# A nanobody against a DUF1292 protein

The target is a DUF1292 domain-containing protein from an unclassified *Ammoniphilus*, possibly one domain of a longer chain. Its binding site is mostly helical, with a loop along one edge.

Target sequence: MLIAQKQYEKMAEGGSRRLFDFEGYRLLDAVDSEDHQSYILIDYDEDHFHSITLKEAYGLVAIYLSVQNGDVFEQTILDAIEQVIEKKTT

Starting nanobody: QVKLQESGGGLVQPGGSLRLSCASSVPVSSIFMIGWYRQAPGKQRELVAGISNKGSTGYADSVKGRFTISRDDAKNTVFLQMNSLTTEDTAVYYCNALRYEGDDWNHYWGQGTQVTVSS

Structure prediction before any mutation:
């Protein structure tokens, strides 16, 4: 789900942890001021913020790690990110 | 749940060509990525080629320029055209489908097809 920058800031007020960076994208594990956990995919090129589910976040992490291990090609993680974003916009 | 069936393997002389097929029980347009992998005796399975539902392709360095992956949505099939084959290409070739199903990423494997390059 596309979210505003102000909403992202509130969701990450309690801190965040980078799960991965790849070619203009960052995936964060974030907590708000009440310890509610969120997963946020940042598109730095478009300055967009996407709230995604835990399953989507861990799925992307698994694909990212598969790229690092040579089990899939680098374009696969970029296409997977687009697939997750595309599903949330429809 | 997704069933994949490879075909087109066989015996071929060095310099020859083969075309592998991976037929899917679901529309290939619904599959995020189909990859071809191979495993030679005594070696680990290796990625050979991949094609995504967004049109992206990738190849292992050892096959670039010789192998071409393609898909035919009307036939629910992904192909691997293998040209200029050498004995180093001898392996069991497997297709794998990576499918995005709800919030989950699921892998499905075919049973494999033997490719033997021998004079």
């Amino acid at each position: 789900m596309l979210i505003a920058q102000k909403q992202y800031e509130k969701m990450a007020e309690g801190g965040s942890r980078r799960l991965f960076d790849f070619e203009g994208y960052r995936l964060l594990d974030a907590v708000d001021s009440e310890d509610h956990q969120s997963y946020i995919l940042i598109d730095y090129d478009e300055d967009h913020f996407h709230s995604i589910t835990l399953k989507e976040a861990y799925g992307l992490v698994a694909i990212y790690l598969s790229v690092q291990n040579g089990d899939v090609f680098e374009q696969t993680i970029l296409d997977a990110i687009e697939q997750v974003i595309e599903k949330k916009t429809t | 749940q997704v069933k994949l069936q490879e075909s087109g393997g066989g015996l071929v002389q060095p310099g020859g060509s083969l075309r592998l097929s991976c037929a899917s029980s679901v529309p290939v347009s619904s599959i995020f990525m189909i990859g071809w992998y191979r495993q030679a005796p005594g070696k680990q399975r290796e990625l050979v080629a991949g094609i995504s539902n967004k049109g992206s392709t990738g190849y292992a360095d050892s096959v670039k320029g010789r192998f071409t992956i393609s898909r035919d949505d009307a036939k629910n099939t992904v192909f691997l055209q293998m040209n200029s084959l050498t004995t180093e290409d001898t392996a069991v070739y497997y297709c794998n489908a990576l499918r995005y199903e709800g919030d989950d990423w699921n892998h499905y494997w075919g049973q494999g097809t033997q490719v033997t390059v021998s004079s």

Every structure and binding outcome here comes from prediction, and none has been measured in an experiment. Residues are numbered sequentially along each chain, not by an antibody scheme.

At the start, the binder's CDR1 and CDR2 loops face the target helix bearing Thr76, Asp79 and Gln83. CDR3 reaches from that helix to another bearing Lys55, Glu56 and Ile63, while the framework meets the target's Asp71–Phe73 loop. Each variant is built on the baseline, the best design so far, and all mutations are in the binder.

## CDR2 and the periphery

Would the Ile34→Val, Arg99→Leu variant bind better or worse than the baseline? Better, by prediction. Neither position, in CDR1 or CDR3, makes steady contact with the target before or after, so any benefit is presumably indirect. Both mutations carry forward.

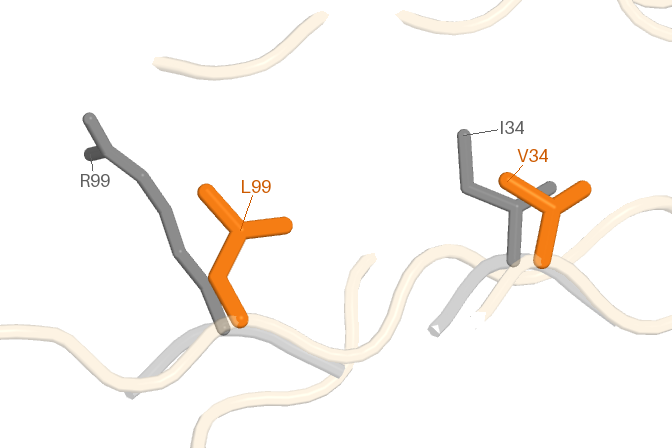
Arg99→Leu and Ile34→Val, with old side chains gray and new ones orange; target residues, blue in these close-ups, are too distant to appear here. Each close-up shows one of several predicted models, with close polar atoms joined by dashes; the text goes by what most predictions agree on, which may be fewer bonds.

Which way do Ser52→Asn, Glu101→Ala and Asp104→Glu shift affinity? Sharply downward, in the prediction. Asn52 gains a hydrogen bond to the target's Asp79, Glu104 keeps the salt bridge to target Lys55, and Ala101 only grazes target Thr89. The binder's Asp103 now lies near the like charge of target Glu56, but the contacts do not clearly explain so large a loss.

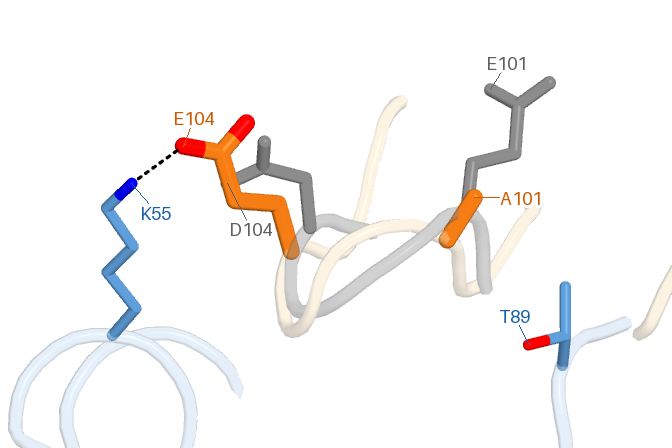
Asp104→Glu and Glu101→Ala with target Lys55 and Thr89.

Are Ser56→Val and Gly58→Asp, both in CDR2, likely to harm binding? Yes, severely, and no reliable complex is predicted. Valine cannot replace Ser56's hydrogen bond to the target's Asp79, and aspartate puts a charge where glycine brushed target Phe73. Either could be responsible.

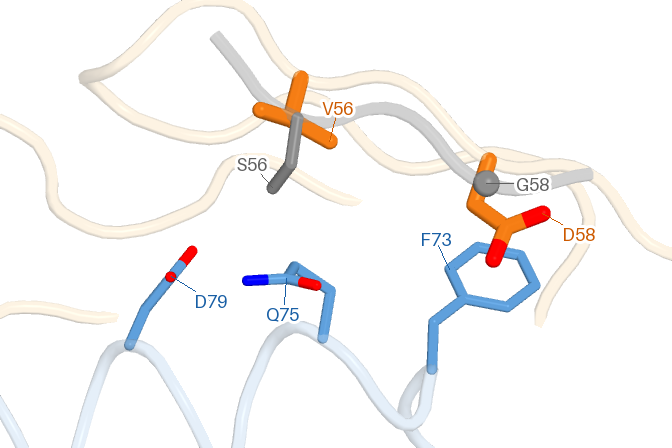
Ser56→Val and Gly58→Asp with target Phe73, Gln75 and Asp79.

Would Ser56→His with Asp104→Glu bind better or worse than the baseline? Better is the prediction. Histidine keeps serine's hydrogen bond to the target's Asp79 and also reaches Gln75, bonding to it and resting against it. Glu104 preserves the salt bridge to target Lys55. The longer polar reach at 56 is a plausible cause, though it is not tested alone. Both mutations join the baseline.

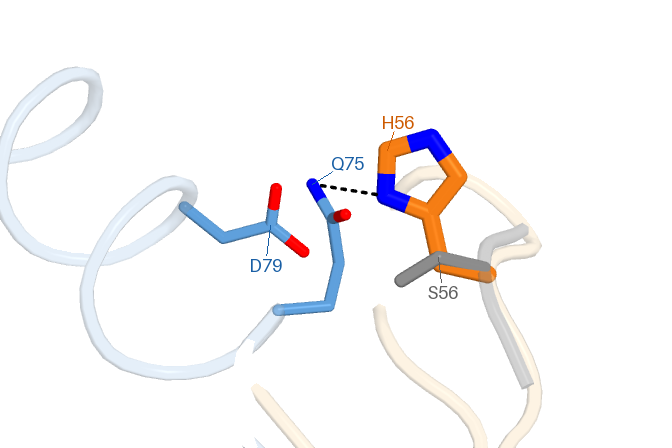
Ser56→His with target Gln75 and Asp79.

## CDR3 and the edge near target Phe73

In which direction do Tyr59→Lys, Tyr100→Val and Trp105→Leu move affinity? Steeply down, with no dependable binding pose predicted. In the baseline, Trp105 lies against the target's Gly59, Ile63, Ala80 and Gln83, and Tyr100 covers target Gln83 and Val84, while Tyr59 hardly meets Phe73. Shrinking both CDR3 aromatics at once may leave too little surface to hold the two helices.

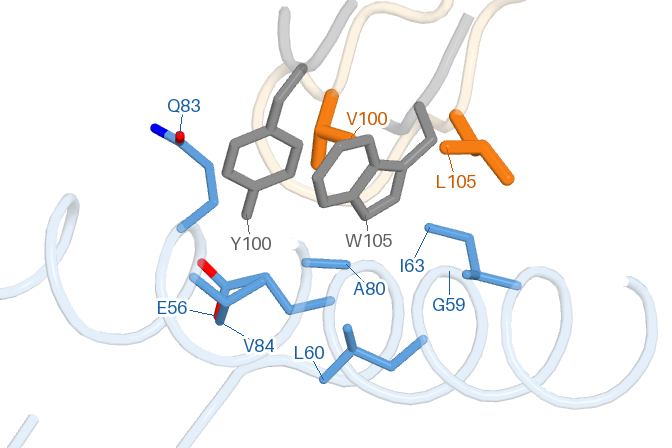
Trp105→Leu and Tyr100→Val, laid onto the earlier design's pose, with target residues including Gly59, Ile63, Gln83 and Val84.

Is the combination Gly58→Asn, Tyr59→Arg and Glu104→Tyr likely to be harmful? Yes, predicted binding weakens. Asn58 settles against the target's Phe73, Arg59 stays marginal, and the binder's Asp103 gains a hydrogen bond to target Thr53. Uncharged Tyr104, however, loses the salt bridge to target Lys55, which may outweigh those gains.

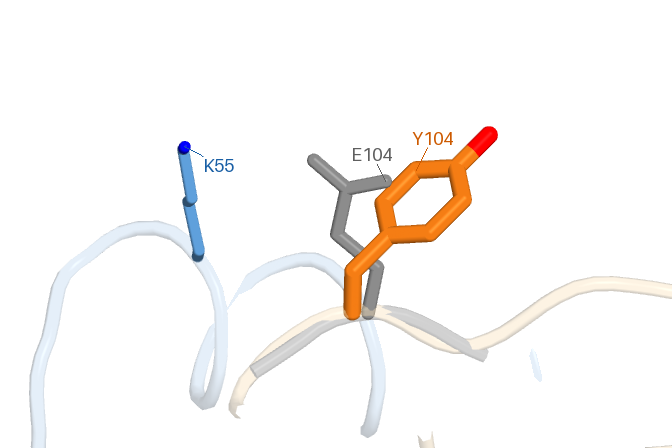
Glu104→Tyr with target Lys55.

Would the Lys54→Arg, His56→Ser variant bind better or worse? It is predicted to bind worse. Arg54 pairs with the target's Glu86 as well as Glu82, but gives up lysine's packing on Asp79. Ser56 is left skimming target Gln75 and Asp79. An extra salt bridge apparently does not repay the lost packing and hydrogen bonds.

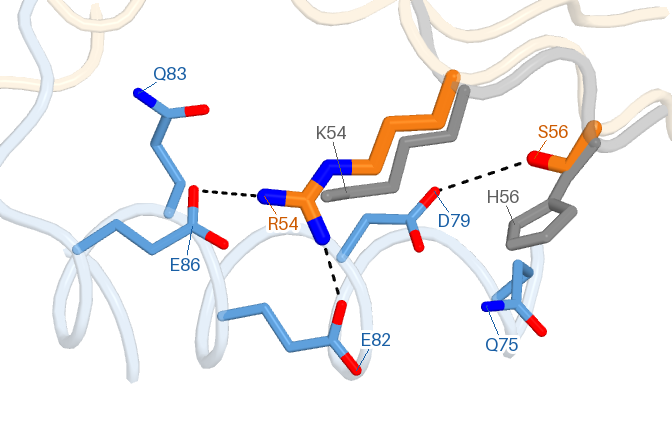
Lys54→Arg and His56→Ser with target Gln75, Asp79, Glu82 and Glu86.

How do Gly58→Tyr and Tyr59→Trp shift affinity? Predicted affinity falls a long way. Tyr58 lies against the target's Phe73 and Gln75, while Trp59 remains peripheral. The binder's His56 loses its hold on Gln75, and Ser52 its hydrogen bond to target Asp79. A ring at 58 seems to displace its neighbours' contacts.

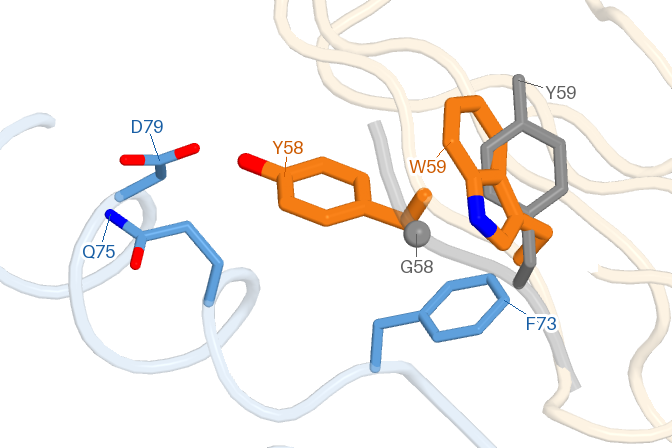
Gly58→Tyr and Tyr59→Trp with target Phe73, Gln75 and Asp79.

## The helix around target Asp79

Are Phe32→Tyr and Glu104→Asp likely to hurt binding? Yes, badly, and the prediction finds no convincing complex. Phe32, in CDR1, rests on the target's Asp79 and Ala80. Aspartate at 104 paired with target Lys55 in an earlier baseline, so suspicion falls on tyrosine's added hydroxyl, which may not fit against the helix.

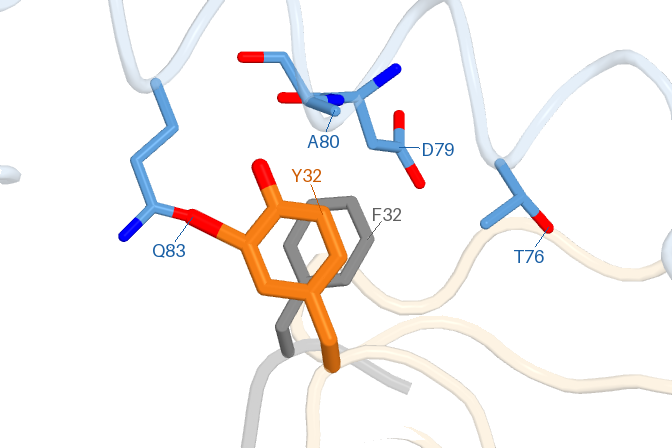
Phe32→Tyr with target Thr76, Asp79, Ala80 and Gln83.

Would Phe32→Tyr with Gly58→Phe bind better or worse than the baseline? Far worse by prediction, again without a reliable pose. The repeat adds to the case against Tyr32, but a ring at 58, beside the target's Phe73, is also suspect.

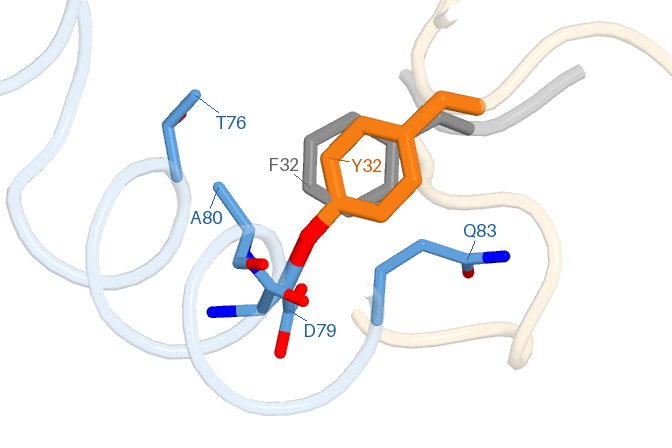
Phe32→Tyr with target Thr76, Asp79, Ala80 and Gln83.

Which way do Phe32→Trp and Tyr100→Arg push affinity? Far downward, with no settled pose predicted. Tryptophan adds bulk over the target's Asp79 and Ala80, while arginine replaces the ring covering target Gln83 and Val84. Crowding at 32 would fit the tyrosine results, although the two mutations cannot be separated.

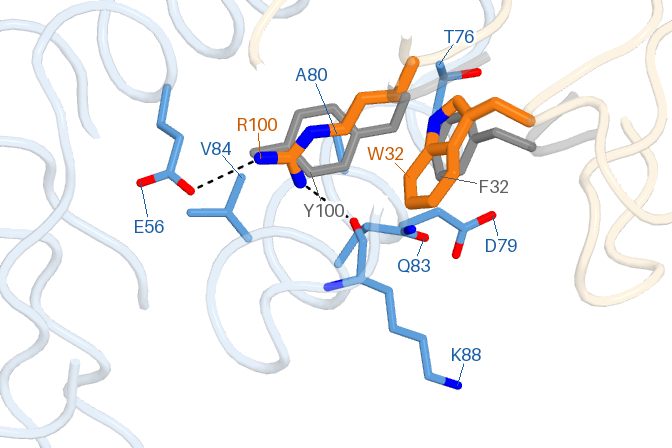
Tyr100→Arg and Phe32→Trp with target residues including Glu56, Asp79, Ala80, Gln83 and Val84.

Are Ser52→Tyr and Tyr100→Gly likely to be harmful? No, the pair is predicted to be about neutral. Tyr52 trades serine's hydrogen bond with the target's Asp79 for bonds to Thr76, and lies along Gln75, Thr76 and Asp79. Gly100 abandons target Gln83 and Val84, and the binder also loses its salt bridge to Lys55 and some packing by Leu47 and Trp105. Gains in CDR2 may offset these losses. The baseline stays as it is.

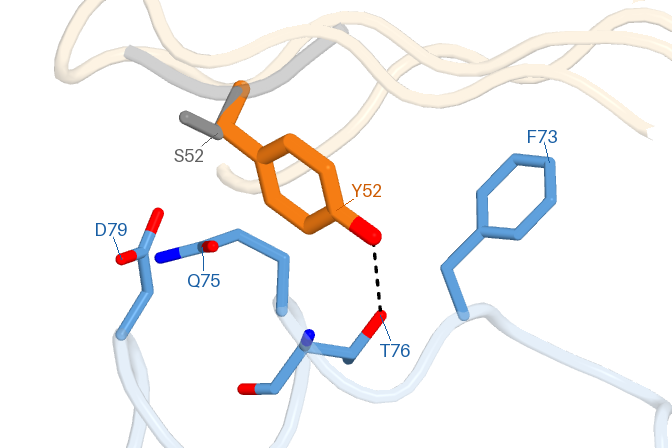
Ser52→Tyr with target Phe73, Gln75, Thr76 and Asp79.

## Positions flanking the main contacts

Would the Gly58→Ala, Gly102→Pro variant bind better or worse? Much worse, according to the prediction. Ala58 meets the target's Phe73 and Pro102 grazes Thr89, while the binder's Leu47 loses contact with target Asp71. These changes seem too small to explain the drop. Glycine allows backbone shapes that alanine and especially proline resist, so strain is one possibility.

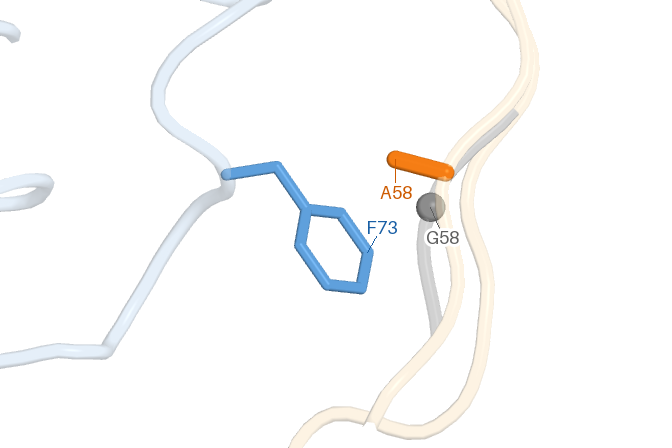
Gly58→Ala with target Phe73.

In which direction do Tyr59→Trp and Glu104→Arg shift affinity? Downward, as modelled. Trp59, like tyrosine, scarcely reaches the target's Phe73. Arg104 reverses the charge that paired with target Lys55 and makes no steady contact. As with Tyr104, the lost salt bridge is a likely contributor.

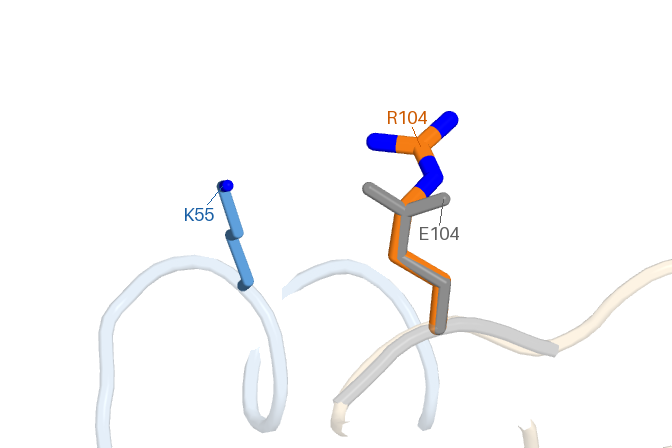
Glu104→Arg with target Lys55.

Are Tyr59→Val, Tyr100→Arg and Gly102→Ser likely to harm binding? Yes, weaker binding is predicted. Arg100 keeps tyrosine's packing on the target's Gln83 and Val84, forms a salt bridge with Glu56, and adds contacts from Lys88 to Thr90. Val59 and Ser102 only brush the target. The contacts do not explain the decline, a reminder that a busier interface need not be a better one.

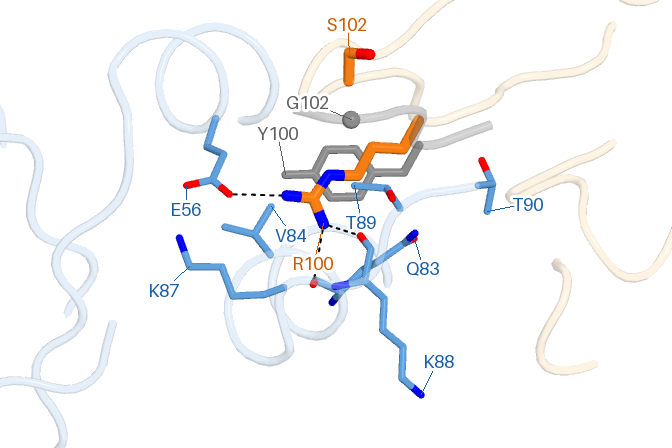
Tyr100→Arg and Gly102→Ser with target residues including Glu56, Gln83, Val84, Lys88 and Thr90.

Would Tyr59→Ser, Leu98→Phe and Gly102→Phe give better or worse binding? Far worse, with no trustworthy complex predicted. In the baseline, Tyr59 and Leu98 lightly touch the target's Phe73 and Thr76, respectively, and Gly102 makes no steady contact. Two new rings might distort CDR3, but the cause remains uncertain.

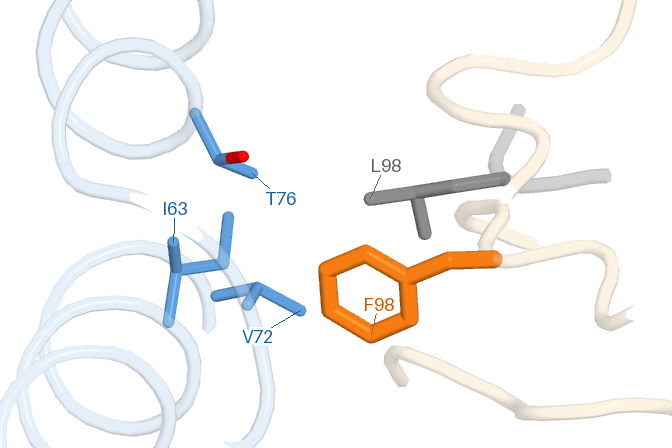
Leu98→Phe with target Ile63, Val72 and Thr76.

## The surface around target Ala80

Which way do Phe32→Asn and Leu98→Asn move affinity? Strongly downward, in the prediction. Asn32 hydrogen-bonds to the target's Gln83 but gives up phenylalanine's packing on Asp79 and Ala80. Asn98 only skims target Ile63. Polar amides probably make poor substitutes for hydrophobic side chains on this partly nonpolar surface.

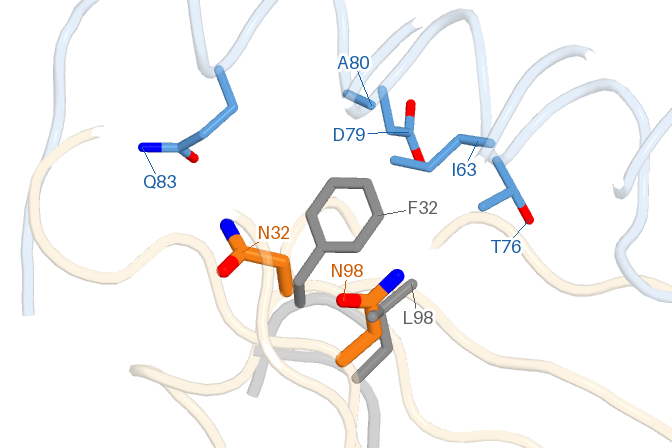
Phe32→Asn and Leu98→Asn with target Ile63, Thr76, Asp79, Ala80 and Gln83.

Are Phe32→Leu, Ser52→Asn and Trp105→Phe likely to be harmful? No, they are predicted to be strongly beneficial, and all three carry forward. Leu32 covers the target's Gln83 as well as Asp79 and Ala80. Asn52 keeps the hydrogen bond to Asp79 and adds packing. Phe105 retains target Gly59, Ile63 and Ala80, and exchanges Gln83 for the nonpolar Leu60 and Val84.

In the binder's framework, Tyr37 now presses against target Asp71 and Arg45 forms a salt bridge with it, although His56 loses its hydrogen bonds. Smaller hydrophobic side chains may let the binder seat more snugly, but no single mutation can take the credit. With Asn52 and Glu104 both accommodated, Glu101→Ala becomes the main suspect in the earlier variant that combined the three.

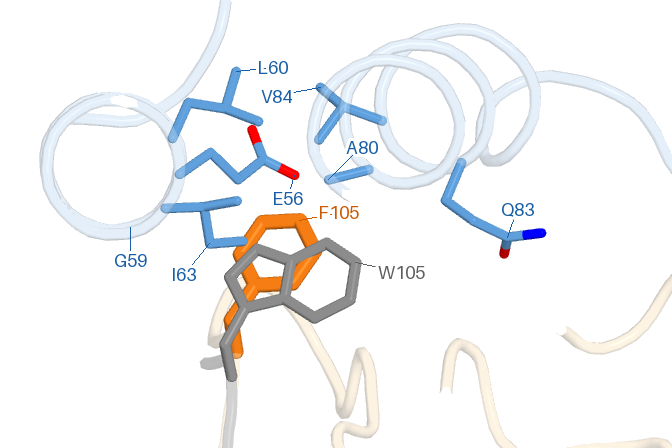
Trp105→Phe with target residues including Gly59, Leu60, Ile63, Ala80 and Val84.

Would the Leu32→Arg, Asn52→Gly variant bind better or worse than the baseline? Worse, by prediction. Arg32 leaves the target's Asp79 and Ala80 and approaches the like charge of Lys88. Gly52 has no side chain to bond with Asp79. New backbone hydrogen bonds from the binder's Ser30 and Asn53 apparently do not compensate.

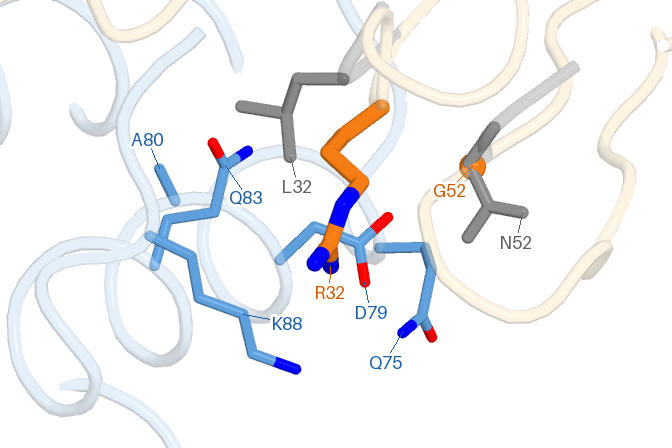
Leu32→Arg and Asn52→Gly with target Gln75, Asp79, Ala80, Gln83 and Lys88.

## What the target wants

The best design carries Phe32→Leu, Ile34→Val, Ser52→Asn, Ser56→His, Arg99→Leu, Asp104→Glu and Trp105→Phe. It is predicted to bind far better than the start, with a confidently modelled interface.

Final nanobody: QVKLQESGGGLVQPGGSLRLSCASSVPVSSILMVGWYRQAPGKQRELVAGINNKGHTGYADSVKGRFTISRDDAKNTVFLQMNSLTTEDTAVYYCNALLYEGDEFNHYWGQGTQVTVSS

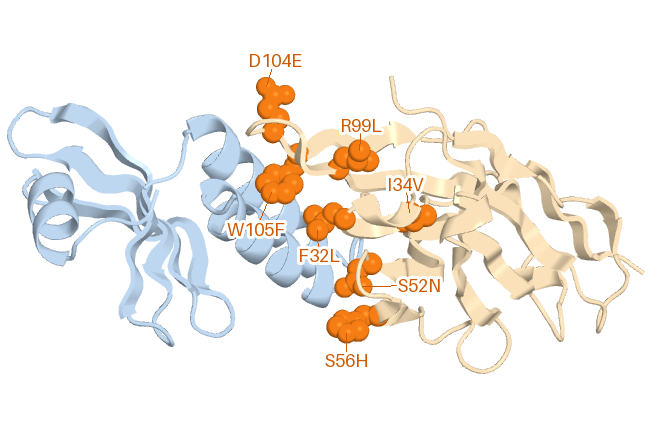
The whole final complex, with the target pale blue, the binder pale orange, and side chains that differ from the start as orange spheres.

The predictions favor a hydrophobic centre of moderate size: the binder's Leu32 over target Asp79, Ala80 and Gln83, and Phe105 against target Gly59, Leu60, Ile63, Ala80 and Val84. Beside them, the binder's Tyr100 spans target Glu56, Gln83 and Val84, though its loss is tolerated alongside Tyr52.

Around that centre, they favor complementary polar groups. The binder needs a hydrogen-bonding side chain at 52 for target Asp79, a positive charge at 54 for Glu82, and an acid at 104 for Lys55, with Asp103 bonding to target Thr53. The binder's Met33, Tyr37, Arg45 and Leu47 hold the target's Asp71–Phe73 loop and nearby Thr76.

The predictions discourage larger rings, polar amides or positive charge at binder position 32, and tyrosine or arginine at 104. Every variant replacing the binder's Gly58, Tyr59, Leu98 or Gly102 also fares worse, despite their sparse contacts. Since those mutations always come with others, they are reasons for caution rather than firm rules.